The target is an oxidoreductase molybdopterin binding protein from Candidatus Bipolaricaulota.

Target sequence: MSFLFPVRLGRRALACHEATGGLPYRAMMPARLPVGQRWVEKPIPYDIGPVPDIALPRFRLRLFGAVGHPGELSWDELLRLPQTTVQADFHCVTGWSVPDLVWEGIPTGAIVDLVRPHPGVTWVIAYGREGYTTNVPYPQFQDAHSLLAHRLNGAPLPPEHGAPLRLVVPSLYAWKSAKYLSALEFLTSFRRGHWEARGYHDVGDPWREERFRS

Starting minibinder sequence: MIEIEDKKLKKIAEQLKEYLGYKDYEILKYKYIEENGRYYVVLTLRDKKGNIEKVKQEIPPNQN

Predicted structure:
């Protein structure tokens, strides 16, 4: 008796794991929709105030902290880094999820390769130009599906979704995906960002329903 | 503190109304409030028969 190949998954389903080489993924994964979430057709951006604006020639991404090669990237330098496309669901901590958003941008692994974080790094702080911060566990930051996105659903990232550049960490609740990205700080210690300091969970795993610290 | 533009808050209130299942209701009032470090929109809604409901939805601003 011979086995040919496992049941084939469609190429679209495998696009979110672009580095896998196309083999079927049989998982002990939780259900696609996390606990306490409802599918919605479109995001509800909680864009209630002024958003920062910046001309692209003035854009800088600062990379610093416990890294071997700290520095800054201009917009043009960012676009010369490896680019990837990630299709992933989007989970807001307030109870709604959007299926199959398509992000384009720089895989966080390319940032890691560039700055060479020190071995003891456990967290990354993402900074937004408006003054926002969030801490992201380093494993989820460097997940194969995490990226610095500048396009959404085939178009440039809109202002309400964080133009011109957004961190996207699909494995965590959306507040971890910092809009208006201006800096990444690599830490060997623990430091909370904005909402974590205000009682939101330090990690934010939707499948563990990590909304708030208990 | 987060600066709030009423025009944007009104837009979010309309989206929340539909999300929360009140598509056929009229928004009479909407407010943004803070309670114990958490942030909410409160909607006052009226159905076609004139019945009034208040609903409260947490919205940490600029989180999504």
């Amino acid at each position: 008796m011979s086995f040919l190949f496992p049941v084939r998954l469609g190429r679209r389903a495998l696009a979110c794991h672009e580095a896998t080489g196309g083999l079927p993924y049989r998982a002990m994964m939780p259900a696609r929709l996390p606990v306490g979430q409802r599918w919605v057709e479109k995001p509800i951006p909680y864009d209630i105030g002024p958003v920062p604006d910046i001309a692209l020639p003035r854009f800088r991404l600062r990379l610093f902290g416990a890294v071997g090669h700290p520095g800054e990237l201009s917009w043009d330098e960012l676009l010369r880094l490896p680019q990837t496309t990630v299709q992933a669901d989007f989970h807001c901590v307030t109870g709604w999820s959007v299926p199959d958003l398509v992000w384009e941008g720089i895989p966080t692994g390319a940032i890691v390769d560039l700055v060479r974080p020190h071995p003891g790094v456990t967290w990354v702080i993402a900074y937004g130009r408006e003054g926002y911060t969030t801490n992201v566990p380093y494993p989820q930051f460097q997940d194969a599906h995490s990226l610095l996105a500048h396009r959404l659903n085939g178009a440039p990232l809109p202002p309400e979704h964080g133009a011109p550049l957004r961190l996207v960490v699909p494995s965590l609740y959306a507040w971890k995906s910092a809009k208006y990205l201006s800096a990444l700080e690599f830490l060997t210690s623990f430091r909370r960002g904005h909402w974590e300091a205000r009682g939101y969970h330090d990690v934010g795993d939707p499948w563990r329903e990590e909304r708030f610290r208990s | 503190m987060i600066e709030i533009e009423d025009k944007k808050l009104k837009k979010i209130a309309e989206q929340l109304k539909e999300y929360l299942g009140y598509k056929d209701y009229e928004i009479l009032k909407y407010k943004y409030i803070e309670e114990n470090g958490r942030y909410y929109v409160v909607l006052t809604l009226r159905d076609k028969k004139g019945n009034i409901e208040k609903v409260k939805q947490e919205i940490p601003p600029n989180q999504n």

All structures and binding effects described here are computed, not measured.

## Mutant 1: I12L

Problem: What happens to predicted affinity when I12L enters the binder's helix?

Solution: It rises, and this mutant becomes the baseline. Ile12 touches target Tyr46, Asp47 and Ile48, whereas Leu12 touches only Tyr46. Binder Gln57 also loses a hydrogen bond. The contacts do not explain the gain, but leucine's greater preference for helices may.

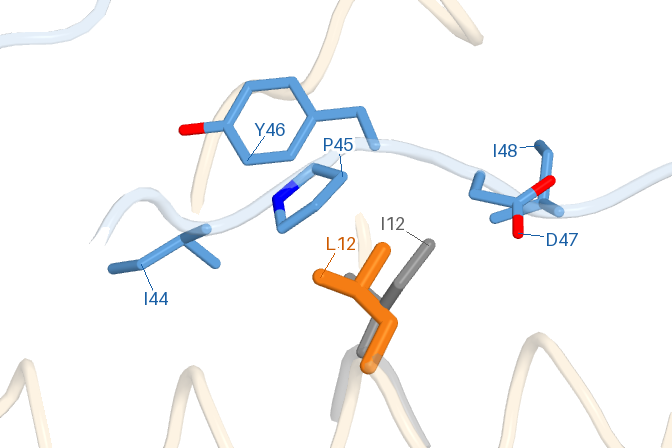
I12L beside target Tyr46, Asp47 and Ile48, with the old side chain gray, the new one orange and target residues blue. In every panel, a dashed line is a polar contact in that particular model; only those that persist from model to model count as bonds in the text.

## Mutant 2: I59V

Problem: Judge the loop mutant I59V: does predicted binding drop?

Solution: No, it climbs, and I59V joins the baseline. The smaller valine gives up target Ile48 but stays against Tyr46, while binder Gln57 regains its hydrogen bond to the backbone of target Thr94. Less bulk may let this segment settle better.

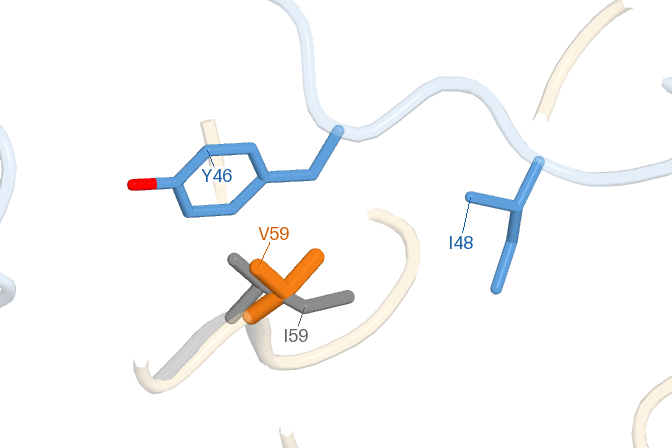
I59V with target Tyr46 and Ile48.

## Mutant 3: N64Y

Problem: Is N64Y, at the binder's C-terminus, expected to enhance or reduce affinity?

Solution: It is expected to reduce it, so the baseline stands. Asn64 hydrogen-bonds to the backbone of target Ile44 and Tyr46. Tyrosine loses those bonds and lies against target Pro43, Phe90, Leu101 and His161, and the binder shifts. The ring probably cannot fit where the small amide sits.

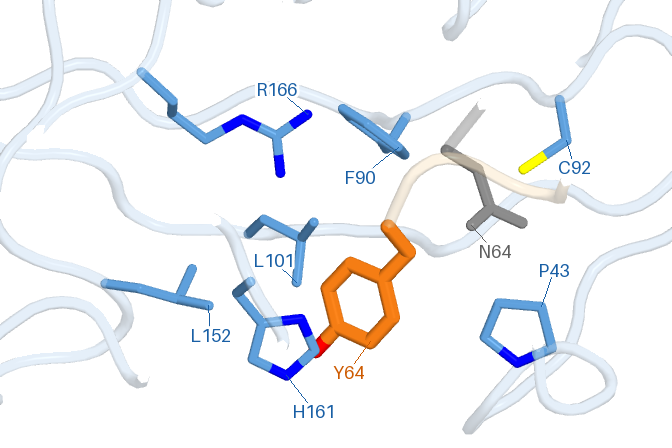
N64Y with target Pro43, Phe90, Leu101 and His161.

## Mutant 4: R38P

Problem: What does R38P, in the binder's second strand, do to predicted affinity?

Solution: It falls sharply, and the mutation is dropped. Binder Arg38 rests against target Phe212, while proline finds no lasting partner. Lacking a backbone NH, proline may also disrupt the strand's pairing.

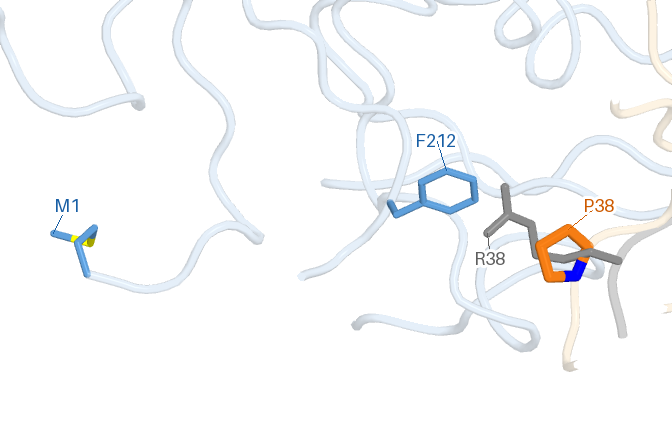
R38P with target Met1 and Phe212.

## Mutant 5: E3K

Problem: Does modelled binding drop with E3K, in the binder's N-terminal loop?

Solution: No, it holds about steady, and Glu3 stays. Both side chains touch target Pro50, which suggests that charge matters little here.

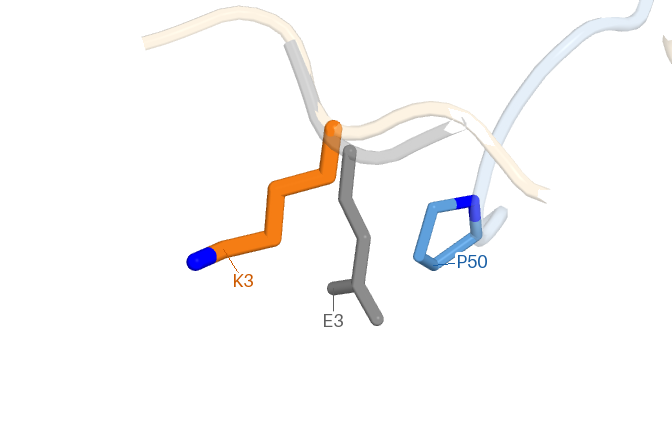
E3K with target Pro50.

## Mutant 6: E58L, P60I and N64Y

Problem: Are E58L in the third strand and P60I and N64Y in the tail together expected to enhance or reduce affinity?

Solution: They are expected to enhance it, and all three enter the baseline. Leu58 stays against target Thr94 but loses glutamate's hydrogen bond to Tyr200. Ile60 keeps target Trp195 and trades Tyr46 and Thr94 for Val93 and Tyr200, a hydrophobic setting suited to isoleucine. Tyr64 leaves asparagine's site for target His194 and Tyr132, hydrogen-bonding to the latter's backbone. Binder Asn62 gains contacts with target Tyr46, Glu160 and Lys179.

No single mutation can take the credit. Since N64Y alone is unfavorable, its effect may depend on its neighbors.

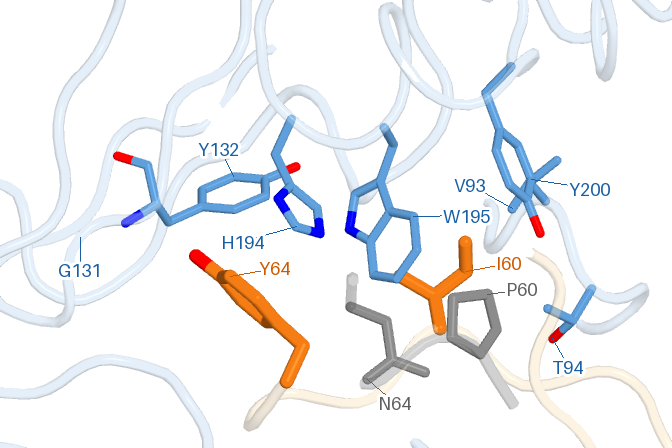
N64Y and P60I with target Val93, Tyr132, His194 and Trp195, the old binder laid onto the new pose.

## Mutant 7: K8R

Problem: How does predicted affinity respond to K8R in the helix?

Solution: It falls, so Lys8 stays. Arginine preserves the salt bridge to target Asp47 but loses the hydrogen bond to the Gly49 backbone, and binder Asn62 sheds contacts. Lysine's compact charged tip may fit this loop better than a broad guanidinium group.

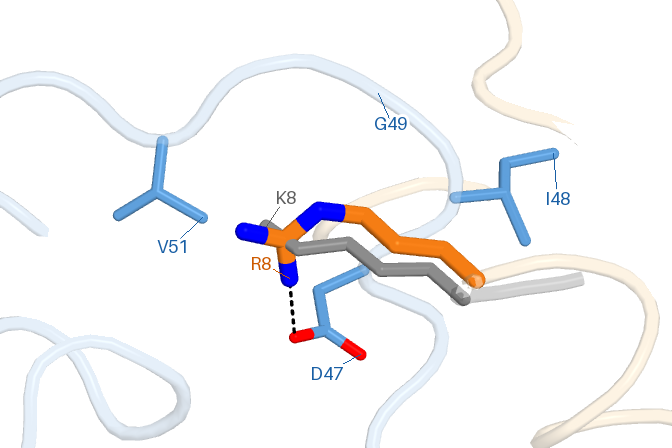
K8R with target Asp47, Ile48 and Gly49.

## Mutant 8: E3A, L12F and L20I

Problem: Judge E3A combined with the helix mutations L12F and L20I: does predicted binding drop?

Solution: Yes, steeply, and none is kept. Binder positions 3 and 20 at most graze the target, before or after. Phe12 exchanges target Tyr46 for Ile44 and Ile48, while binder Gln15 loses its hold on Ile44. The ring may crowd the helix face, though its effect is not isolated.

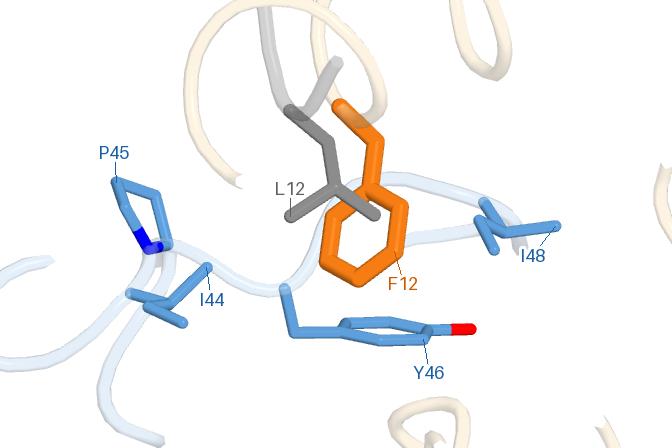
L12F with target Ile44, Tyr46 and Ile48.

## Mutant 9: I60Q

Problem: Is I60Q expected to be affinity-enhancing or affinity-reducing?

Solution: It is expected to be reducing, and Ile60 remains. Glutamine still meets target Val93, Trp195 and Tyr200 and adds Trp175, but burying a polar amide among these groups is probably costly. Binder Asn62 also loses contacts.

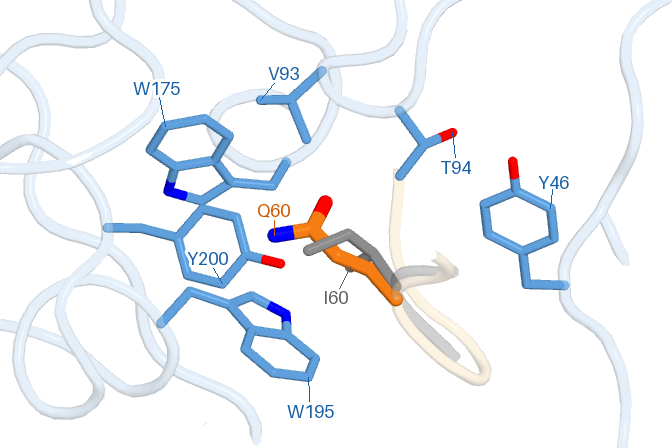
I60Q with target Val93, Trp175, Trp195 and Tyr200.

## Mutant 10: L16Y

Problem: What happens to computed affinity when the helix carries L16Y?

Solution: It falls a long way, so the baseline is unchanged. Leu16 only brushes target Ile44 and Tyr46. Tyrosine presses on target Ile44 and hydrogen-bonds to Thr94 and Trp96, but the binder moves and its Glu5 loses a backbone hydrogen bond to target Ile48. The added bulk seems to cost more elsewhere than it gains locally.

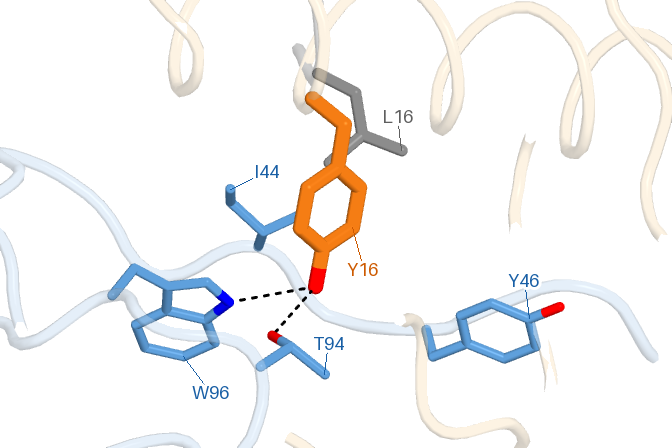
L16Y with target Ile44, Thr94 and Trp96.

## Mutant 11: P61L

Problem: Consider P61L in the tail: does predicted binding weaken?

Solution: Yes, it weakens, and Pro61 is retained. Proline spans target Ile48 and Trp195, whereas leucine keeps Ile48 but swaps Trp195 for Tyr46. Binder Asn62 loses its packing against target Tyr46 and Asp47, so proline's rigidity may help position the tail.

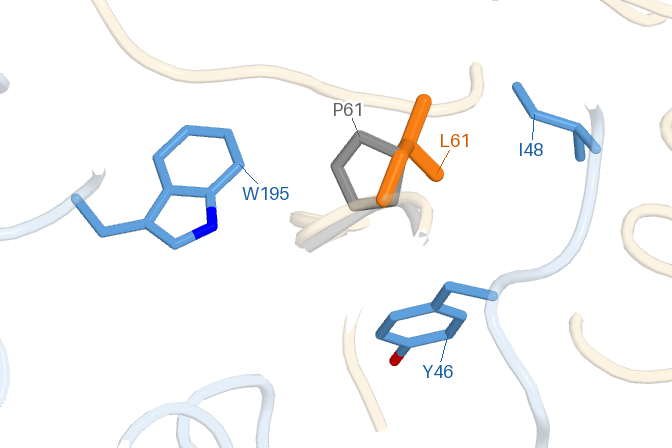
P61L with target Tyr46, Ile48 and Trp195.

## Mutant 12: G37K

Problem: Is the loop mutation G37K expected to raise or lower affinity?

Solution: It is expected to do neither, and is not adopted. Gly37 skims target Trp195, while lysine reaches Arg198. Contact between two positive side chains probably offers little.

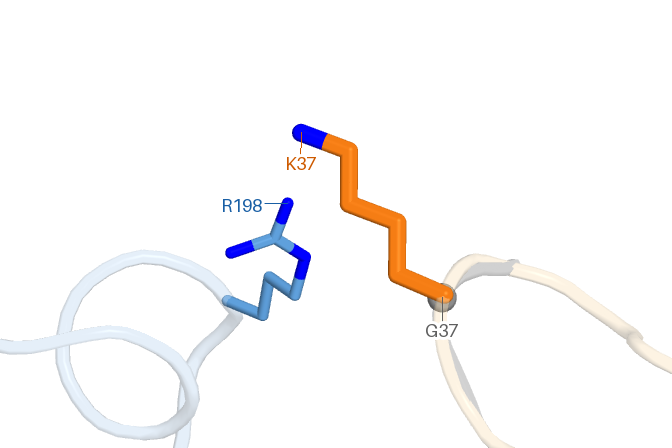
G37K with target Arg198.

## Mutant 13: Q15A, Q57N and Q63F

Problem: What do Q15A, Q57N and Q63F together do to predicted affinity?

Solution: It falls sharply, and all are discarded. In the helix, Ala15 touches target Pro45 instead of Ile44. In the third strand, the shorter Asn57 loses the hydrogen bond to target Thr94. In the tail, Phe63 gives up glutamine's hydrogen bonds to target Asp47 through Pro50 and moves to Glu130, Tyr132 and Trp195. Binder Lys8 also loses its salt bridge. These polar losses plausibly matter, but the mutations' shares cannot be separated.

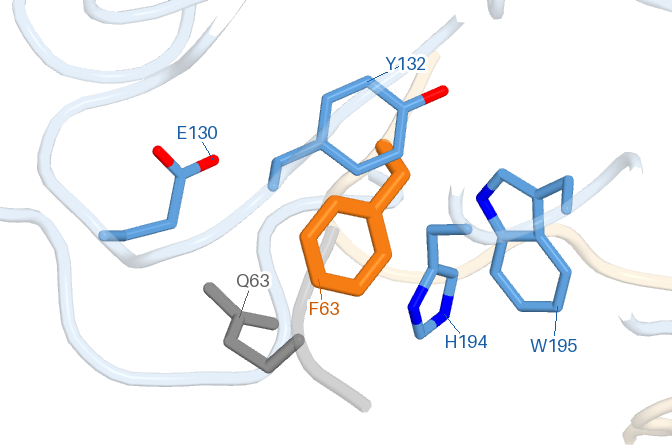
Q63F with target Glu130, Tyr132 and Trp195, the old binder laid onto the new pose.

## Mutant 14: E5H

Problem: Judge E5H in the N-terminal loop: does modelled binding drop?

Solution: No, it stays roughly level, and the baseline keeps Glu5. Both residues lie against target Gly49 and Pro50 and bond backbone to backbone with Ile48, which probably makes the side chain secondary.

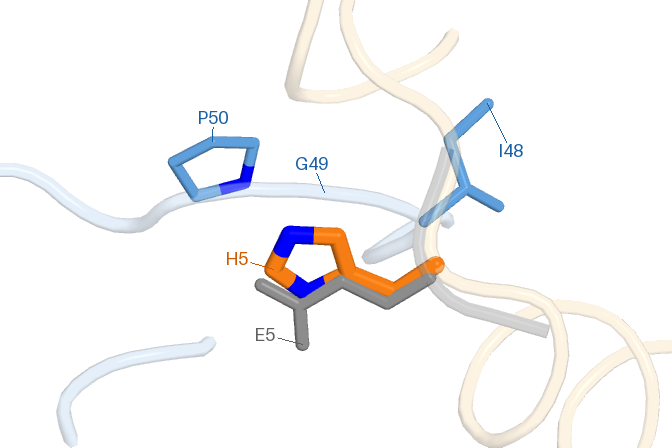
E5H with target Ile48, Gly49 and Pro50.

## Mutant 15: Q63G

Problem: Is Q63G expected to enhance or reduce affinity?

Solution: It is expected to reduce it, so Gln63 stays. Glutamine hydrogen-bonds to target Asp47 and the backbone of Ile48, Gly49 and Pro50. Glycine makes only glancing contact and may also loosen the tail.

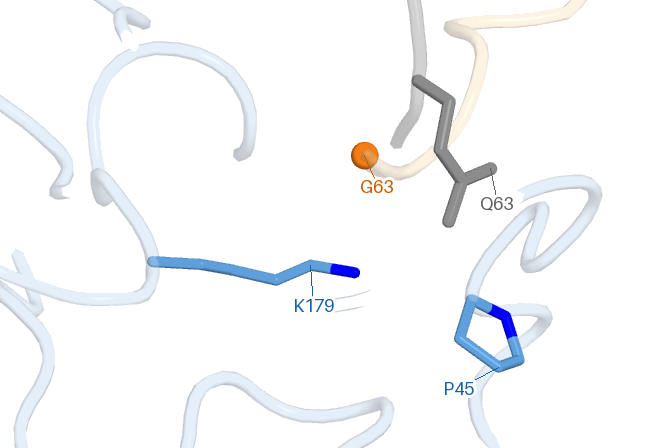
Q63G with target Pro45 and Lys179, the old binder laid onto the new pose.

## What the predictions favor

The best design is mutant 6, which carries I12L, E58L, I59V, P60I and N64Y. It is predicted to bind far better than the start, with a confidently modelled interface.

Final sequence: MIEIEDKKLKKLAEQLKEYLGYKDYEILKYKYIEENGRYYVVLTLRDKKGNIEKVKQLVIPNQY

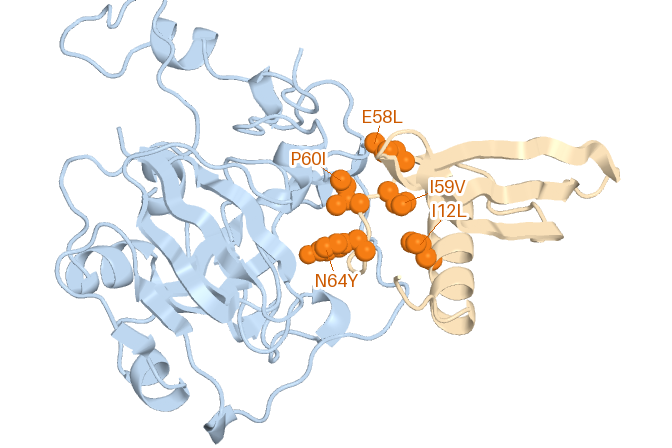
The final complex, with the target pale blue, the binder pale orange and the changed side chains as orange spheres.

The predictions favor a binder that grips the target's Ile44 to Pro50 loop. On the binder, that means lysine at 8 for a salt bridge and hydrogen bond, polar amides at 62 and 63, and a backbone hydrogen bond at 5. Modest aliphatic side chains, Leu12 and Val59, suit target Tyr46.

Around target Trp195, the models prefer a hydrophobic residue at binder position 60 and proline at 61, with binder Arg38 against target Phe212. Leu58 and Tyr64 are supported only together with Ile60. Binder positions 3, 5 and 37 tolerate the mutations tried, without gain.

The predictions argue against arginine at 8, tyrosine at 16, proline at 38, glutamine at 60, leucine at 61 and loss of the amide at 63, and possibly against an aromatic ring at 12.